Mutating a helical minibinder against a pectinesterase inhibitor domain

The target, a pectinesterase inhibitor domain-containing protein from Myrtoideae: MASARSSALVALIAAATTLLLAHHASAGRVLLGDLCKNTDYPALCSSMVKSKVNAEKATQSAINYLIVQMRQAKVTVSTAKADKSLLEVCTEMYDDALADLTTSLQNLKSGDKPSLQTNLSAVISNLETCKDTFIDASAKLPFEKLIEHLQQMTSNSLALANALH

The starting design, an 80-residue minibinder: SAEAKRLFREFRRKLRAFARKGGDPDELEDFLRELYRKHPKDKRQFRRIYRYLKAVADRGNRRAAKLVRFMEKLLRKMDD

Predicted structure:
Amino acid sequence: MASARSSALVALIAAATTLLLAHHASAGRVLLGDLCKNTDYPALCSSMVKSKVNAEKATQSAINYLIVQMRQAKVTVSTAKADKSLLEVCTEMYDDALADLTTSLQNLKSGDKPSLQTNLSAVISNLETCKDTFIDASAKLPFEKLIEHLQQMTSNSLALANALH
Amino acid sequence: SAEAKRLFREFRRKLRAFARKGGDPDELEDFLRELYRKHPKDKRQFRRIYRYLKAVADRGNRRAAKLVRFMEKLLRKMDD
């Protein structure tokens, strides 16, 4: 009776150890294409990460790509034909998102994965707030596809960040 | 701070759900008081909440309008 429980526990520990070791070895050898396979938008991820680098460099490339796209989108939002008070909310959300992305680069460089994940999640929330402000005001959102595209890029960046050690 | 960003994000999620589906406005006011108690100097986050409520209320969302006066009182307190 005790021998059977001890044998099962040892087997479970051995299996968990093997999975952990295989995971670490795989993470250290993952190529850019393999990193993007675990994102929700792999084709987009591939265009965001343009060189064969490690996971940290891939995450940095994705965040830099997203910053450029976010700045271009802010111009589109600021010139959109919609209620000015609703556009002001979105402009603030884009400004906050850009600040969070800049801080995310600092978090990545310092190895602060929890702060990196928090700031990338905040970008998702800011984009959602802009979209939802129009929905909650019963107003037509003139740049919905743009927001969805930015949300996809942020999701990919967060997935890459989640894979960091 | 990471805790502050998480708490304000959670509040904004609950606020949007309230604006769409309703609920207990006292729960949101209690949450705002706790946010103010914990993070009284994070004026930017509180102003974001107010701008959302005001923009949505001005377009006829009556649920958002219920909280606008509370937010105006809170922001005045923060300016003191």

The site lay on a helical face of the target, with D83 in a loop at one edge. Acidic residues such as E92, D100, D132 and D136 surrounded smaller or less polar ones, including A122, S125, T129 and T133. Every structure and every statement about binding here was computed rather than measured. Each mutant was made from the best design so far, called the working design, and compared with it.

The first mutation was R12Q, in the binder's first helix. The starting design could not be placed reliably on the target, so R12 had no contacts to describe. Predicted affinity rose, and the mutant became the working design. Q12 only grazed the target's T129, suggesting that the benefit came from removing an ill-suited arginine more than from adding a contact.

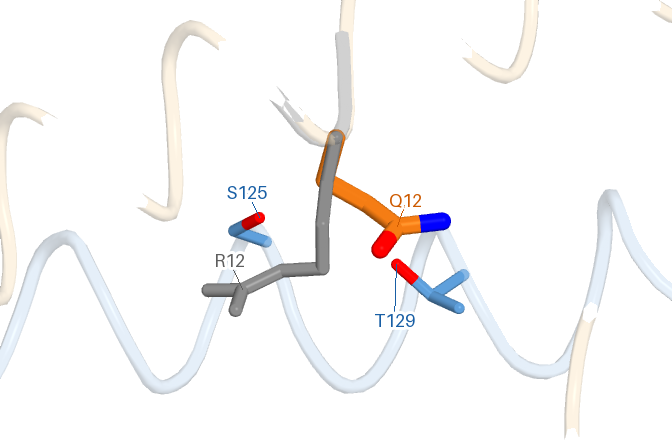
R12Q near S125 and T129, with the old side chain in gray, the new one in orange and target residues in blue. Each close-up shows one of several predicted models, with close polar atoms joined by dashes; the text follows the consensus of the predictions, so the two can differ.

Y52I changed a tyrosine in the binder's third helix that packed against the target's T133 and hydrogen-bonded to D136. The mutant was expected to be a weaker binder and was set aside. I52 touched T133, D136 and A137, but had no hydroxyl to offer. The binder also shifted, forming salt bridges from its R16 and R47 while its K5 lost the target's D100, T118 and N119. The tyrosine probably helped hold the binder in register.

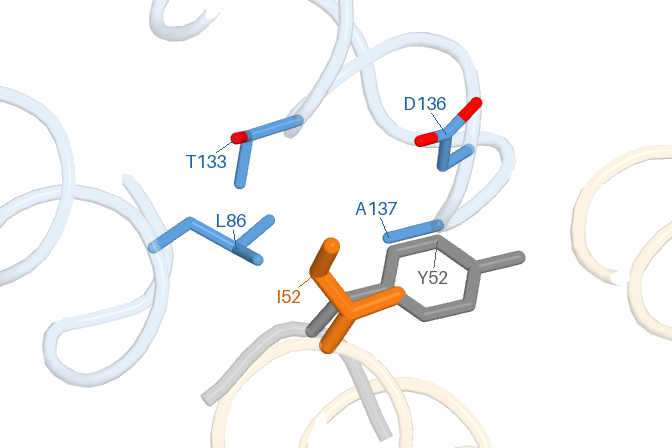
Y52I with the target's L86, T133, D136 and A137, the old binder overlaid on the new pose.

A19H replaced a first-helix alanine that just brushed the target's D136. Predicted affinity was essentially unchanged, and alanine stayed. H19 packed against D136 and hydrogen-bonded to it, but the binder's R16 lost its hydrogen bond to the target's T129. The two effects may have cancelled.

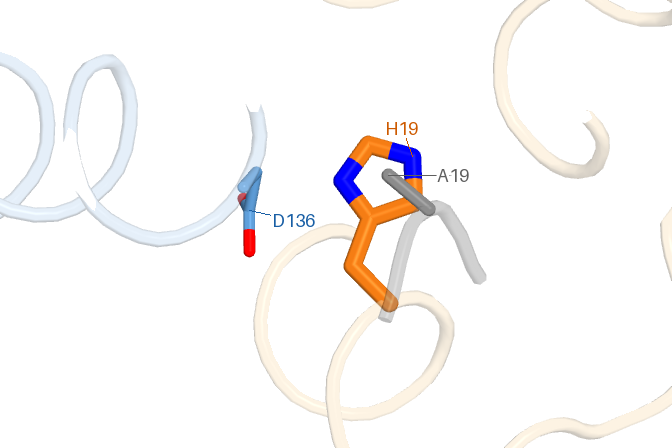
A19H beside the target's D136.

Near the binder's N-terminus, A2H altered a residue in faint contact with the target's T118. The prediction hardly moved, so the mutation was not kept. H2 hydrogen-bonded to S115 and rested against S115 and T118. Such contacts at an exposed helix end may add little, because water serves the same polar groups about as well.

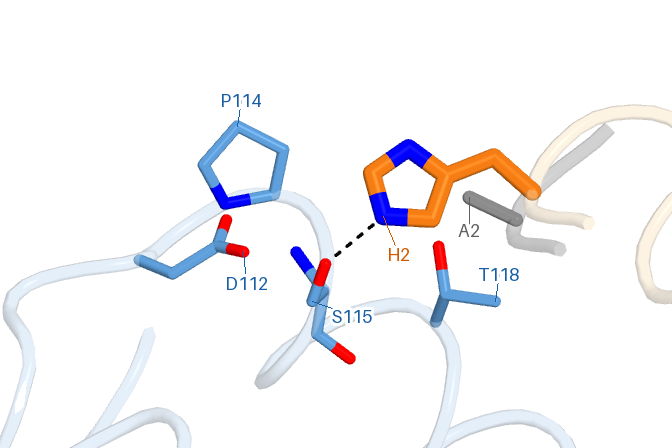
A2H with the target's D112, P114, S115 and T118.

R9V exchanged a first-helix arginine that lay across the target's S121, A122 and S125. Predicted affinity rose sharply, and this became the working design. V9 still packed on A122 and S125, while the binder's K5 gained packing against N119 and its R6 against T118. The arginine had formed no salt bridge on this uncharged patch, and a compact nonpolar residue probably let the helix settle more snugly.

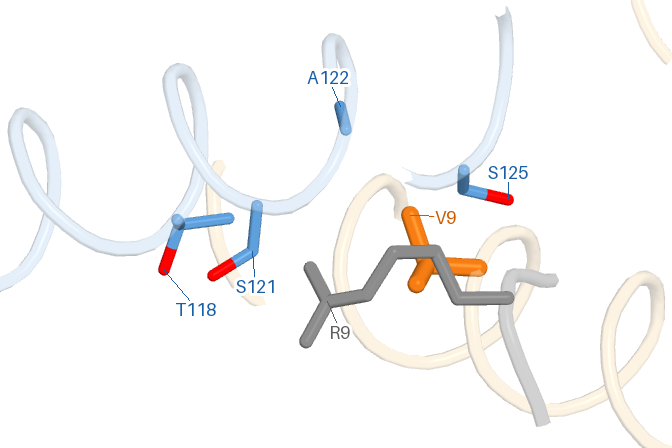
R9V with the target's T118, S121, A122 and S125.

In the third helix, R59 formed a salt bridge with the target's D83 and packed on L86 and A137. The mutant R59F was expected to bind more weakly and was dropped. F59 touched all of these residues but could not pair with the charge of D83, which was the likely cost. The binder's R6 also lost contact with T118.

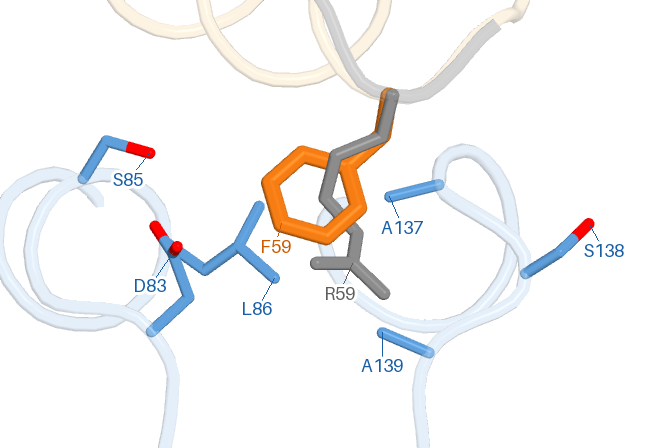
R59F with the target's D83, S85, L86, A137, S138 and A139.

A55T enlarged a third-helix residue that sat against the target's S85. Predicted affinity fell steeply, and alanine was retained. T55 reached L86 and V89 as well, but the binder's K5 lost its packing on N119 and A19 left D136. The branched side chain may have propped the surfaces apart, and threonine is also less comfortable in a helix.

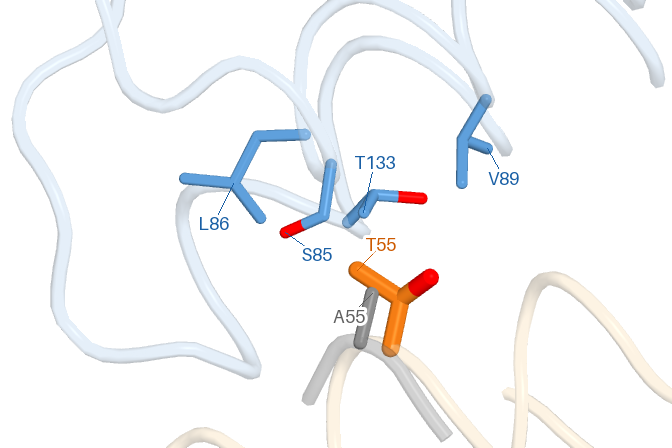
A55T with the target's S85, L86, V89 and T133.

Next door, V56L lengthened a side chain packed on the target's T133 and D136. This mutant was expected to be a much weaker binder and was discarded. L56 added a contact with A137, but the binder's A19 and A55 lost their packing, and its loop residue N61 lost a hydrogen bond to the backbone of D136. The space apparently fitted valine and little more.

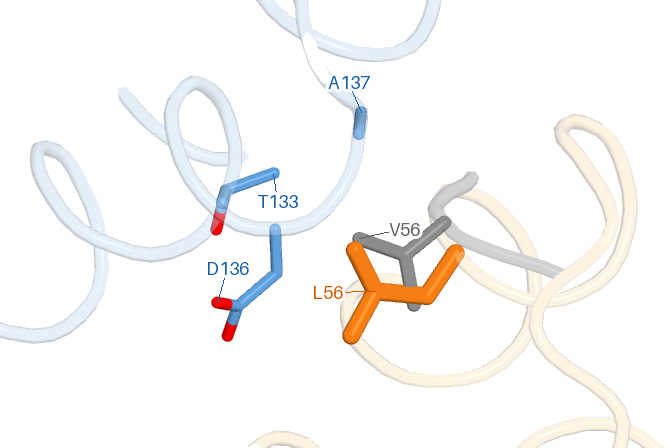
V56L with the target's T133, D136 and A137.

R51Y replaced a third-helix arginine that packed on the target's E88 and V89 and formed a salt bridge with E92. Predicted affinity dropped a long way, so arginine remained. Y51 only leaned on E92, and the binder's A19 and A55 again lost their packing. A bulky ring making no polar bond was probably a poor partner for these glutamates.

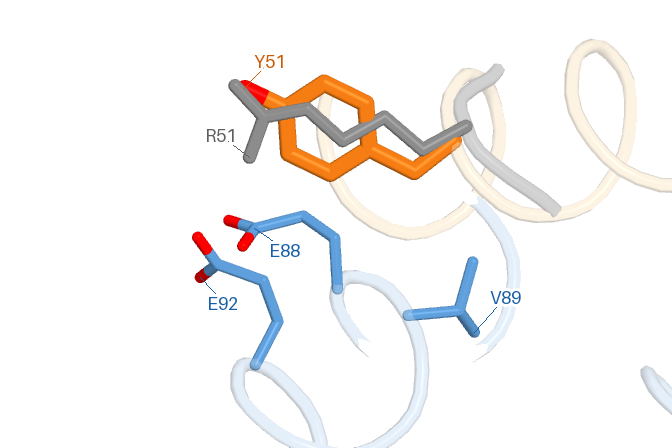
R51Y with the target's E88, V89 and E92.

In the first helix, K5 formed a salt bridge with the target's D100, hydrogen-bonded to N119, and packed on T118, N119 and A122. With K5Q, predicted affinity fell heavily, and the mutation was rejected. Q5 hydrogen-bonded to D100 and N119 but packed only on T118, and A19 and A55 lost contact with the target here too. A shorter, neutral amide seemed unable to replace lysine's combination of charge and fit.

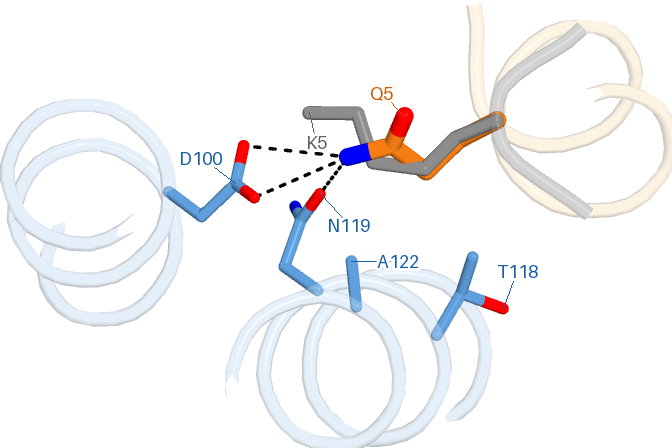
K5Q with the target's D100, T118, N119 and A122.

Q12W returned to position 12, where the working design's glutamine now hydrogen-bonded to the target's S125. The mutant was expected to be a stronger binder and became the working design. W12 packed on M93 and T129, bridging two target helices. The binder's R48 gained a salt bridge with E92, while giving up packing on D96 and a hydrogen bond to N126. Covering nonpolar surface with the indole ring plausibly outweighed the lost hydrogen bonds.

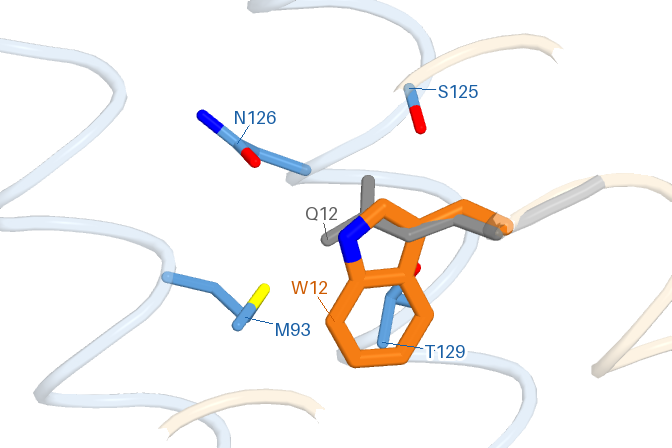
Q12W with the target's M93, S125, N126 and T129.

R48H then changed that third-helix arginine, which packed on the target's E92 and M93 and formed salt bridges with E92 and D96. Predicted affinity held about level, and the working design stood. H48 kept the packing and hydrogen-bonded to D96, as did the binder's Q45, although W12 lost M93. The hydrogen bonds may have made up for the missing salt bridges.

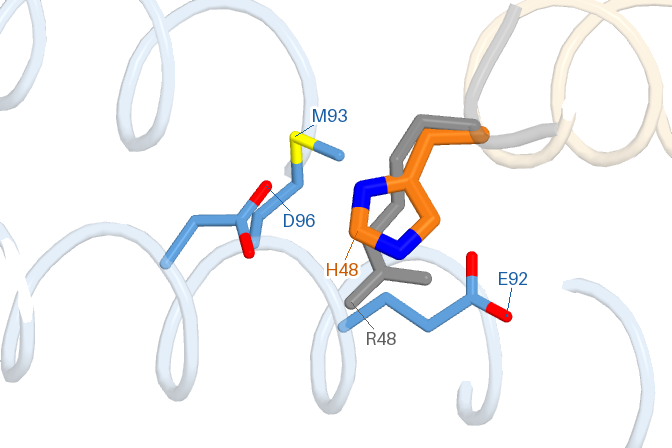
R48H with the target's E92, M93 and D96.

K5R kept the positive charge of the lysine that paired with the target's D100 and lay against T118, N119 and A122. The mutant was expected to be a far weaker binder and was not pursued. It had no dependable modelled position on the target, so no contacts could explain the result. Taken with K5Q, it suggested that lysine's slim shape mattered as well as its charge.

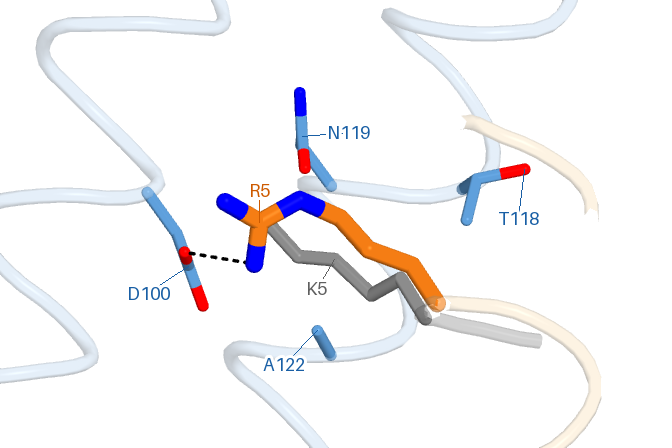
K5R with the target's D100, T118, N119 and A122.

R20N shortened a first-helix residue that formed salt bridges with the target's D132 and D136 and packed on I135. Predicted affinity fell markedly, and arginine was kept. N20 scarcely reached I135 and D136. Elsewhere, the binder's R48 traded its salt bridge with E92 for packing on D96, and V56 lost A137. Asparagine probably lacked both the length and the charge to engage the aspartates.

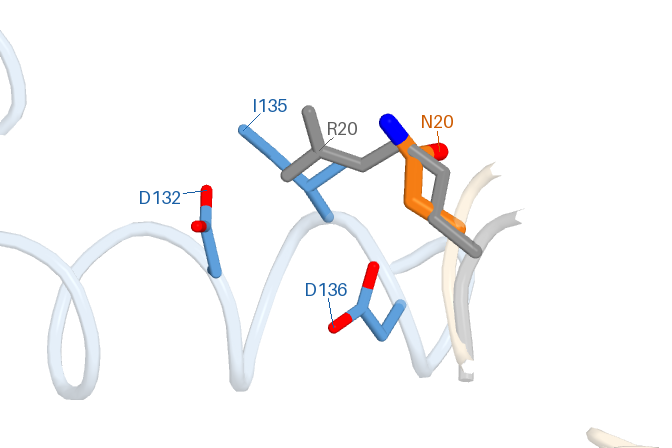
R20N with the target's D132, I135 and D136.

R51H revisited an arginine that now formed salt bridges with the target's E88 and E92 and packed on E92. The mutant was expected to bind about equally well and was not adopted. H51 packed on E92 and hydrogen-bonded to it, while the binder's W12 lost M93. Since histidine was tolerated and tyrosine was not, a well-placed polar bond to E92 may have mattered more than a full charge, though the two were tested in different working designs.

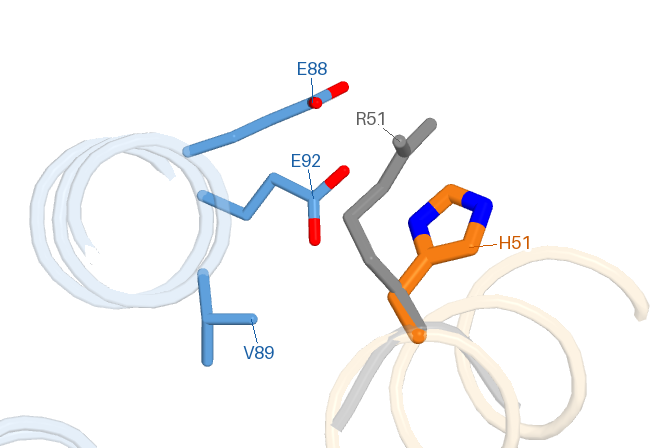
R51H with the target's E88, V89 and E92.

The best design overall was R9V/R12W, having reached tryptophan by way of glutamine. It had a confidently modelled interface and was expected to be a much stronger binder than the starting design.

Its sequence was: SAEAKRLFVEFWRKLRAFARKGGDPDELEDFLRELYRKHPKDKRQFRRIYRYLKAVADRGNRRAAKLVRFMEKLLRKMDD

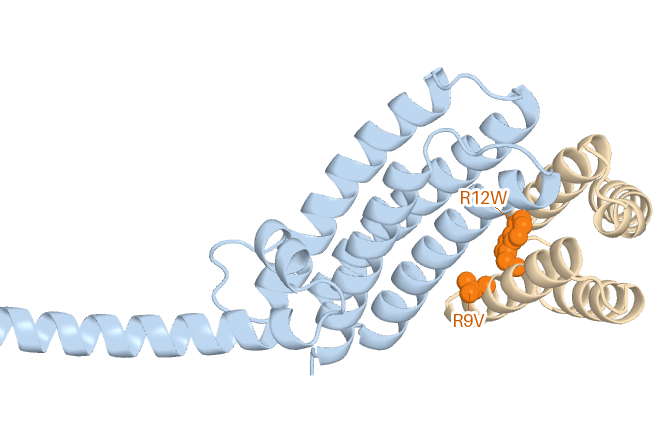
The final complex, with the target in pale blue, the binder in pale orange and the side chains that differ from the start as orange spheres.

For this target, the predictions favored nonpolar packing on the uncharged patches, surrounded by basic and polar partners for the acidic residues. On the binder, that meant a compact valine at 9 against the target's A122 and S125, and a broad tryptophan at 12 over M93 and T129. Lysine was preferred at 5 for D100, arginine at 20 for D132 and D136, arginine at 59 for D83, and tyrosine at 52 for T133 and D136. Positions 48 and 51 accepted either arginine or histidine opposite E92 and its neighbors. The binder's R16 also paired with E128 and D132, but was never varied.

The predictions weighed against arginine at 9 or 12, extra bulk at 55 or 56, tyrosine at 51, and even a conservative replacement of K5. Adding contacts with histidine at 2 or 19 brought no predicted gain.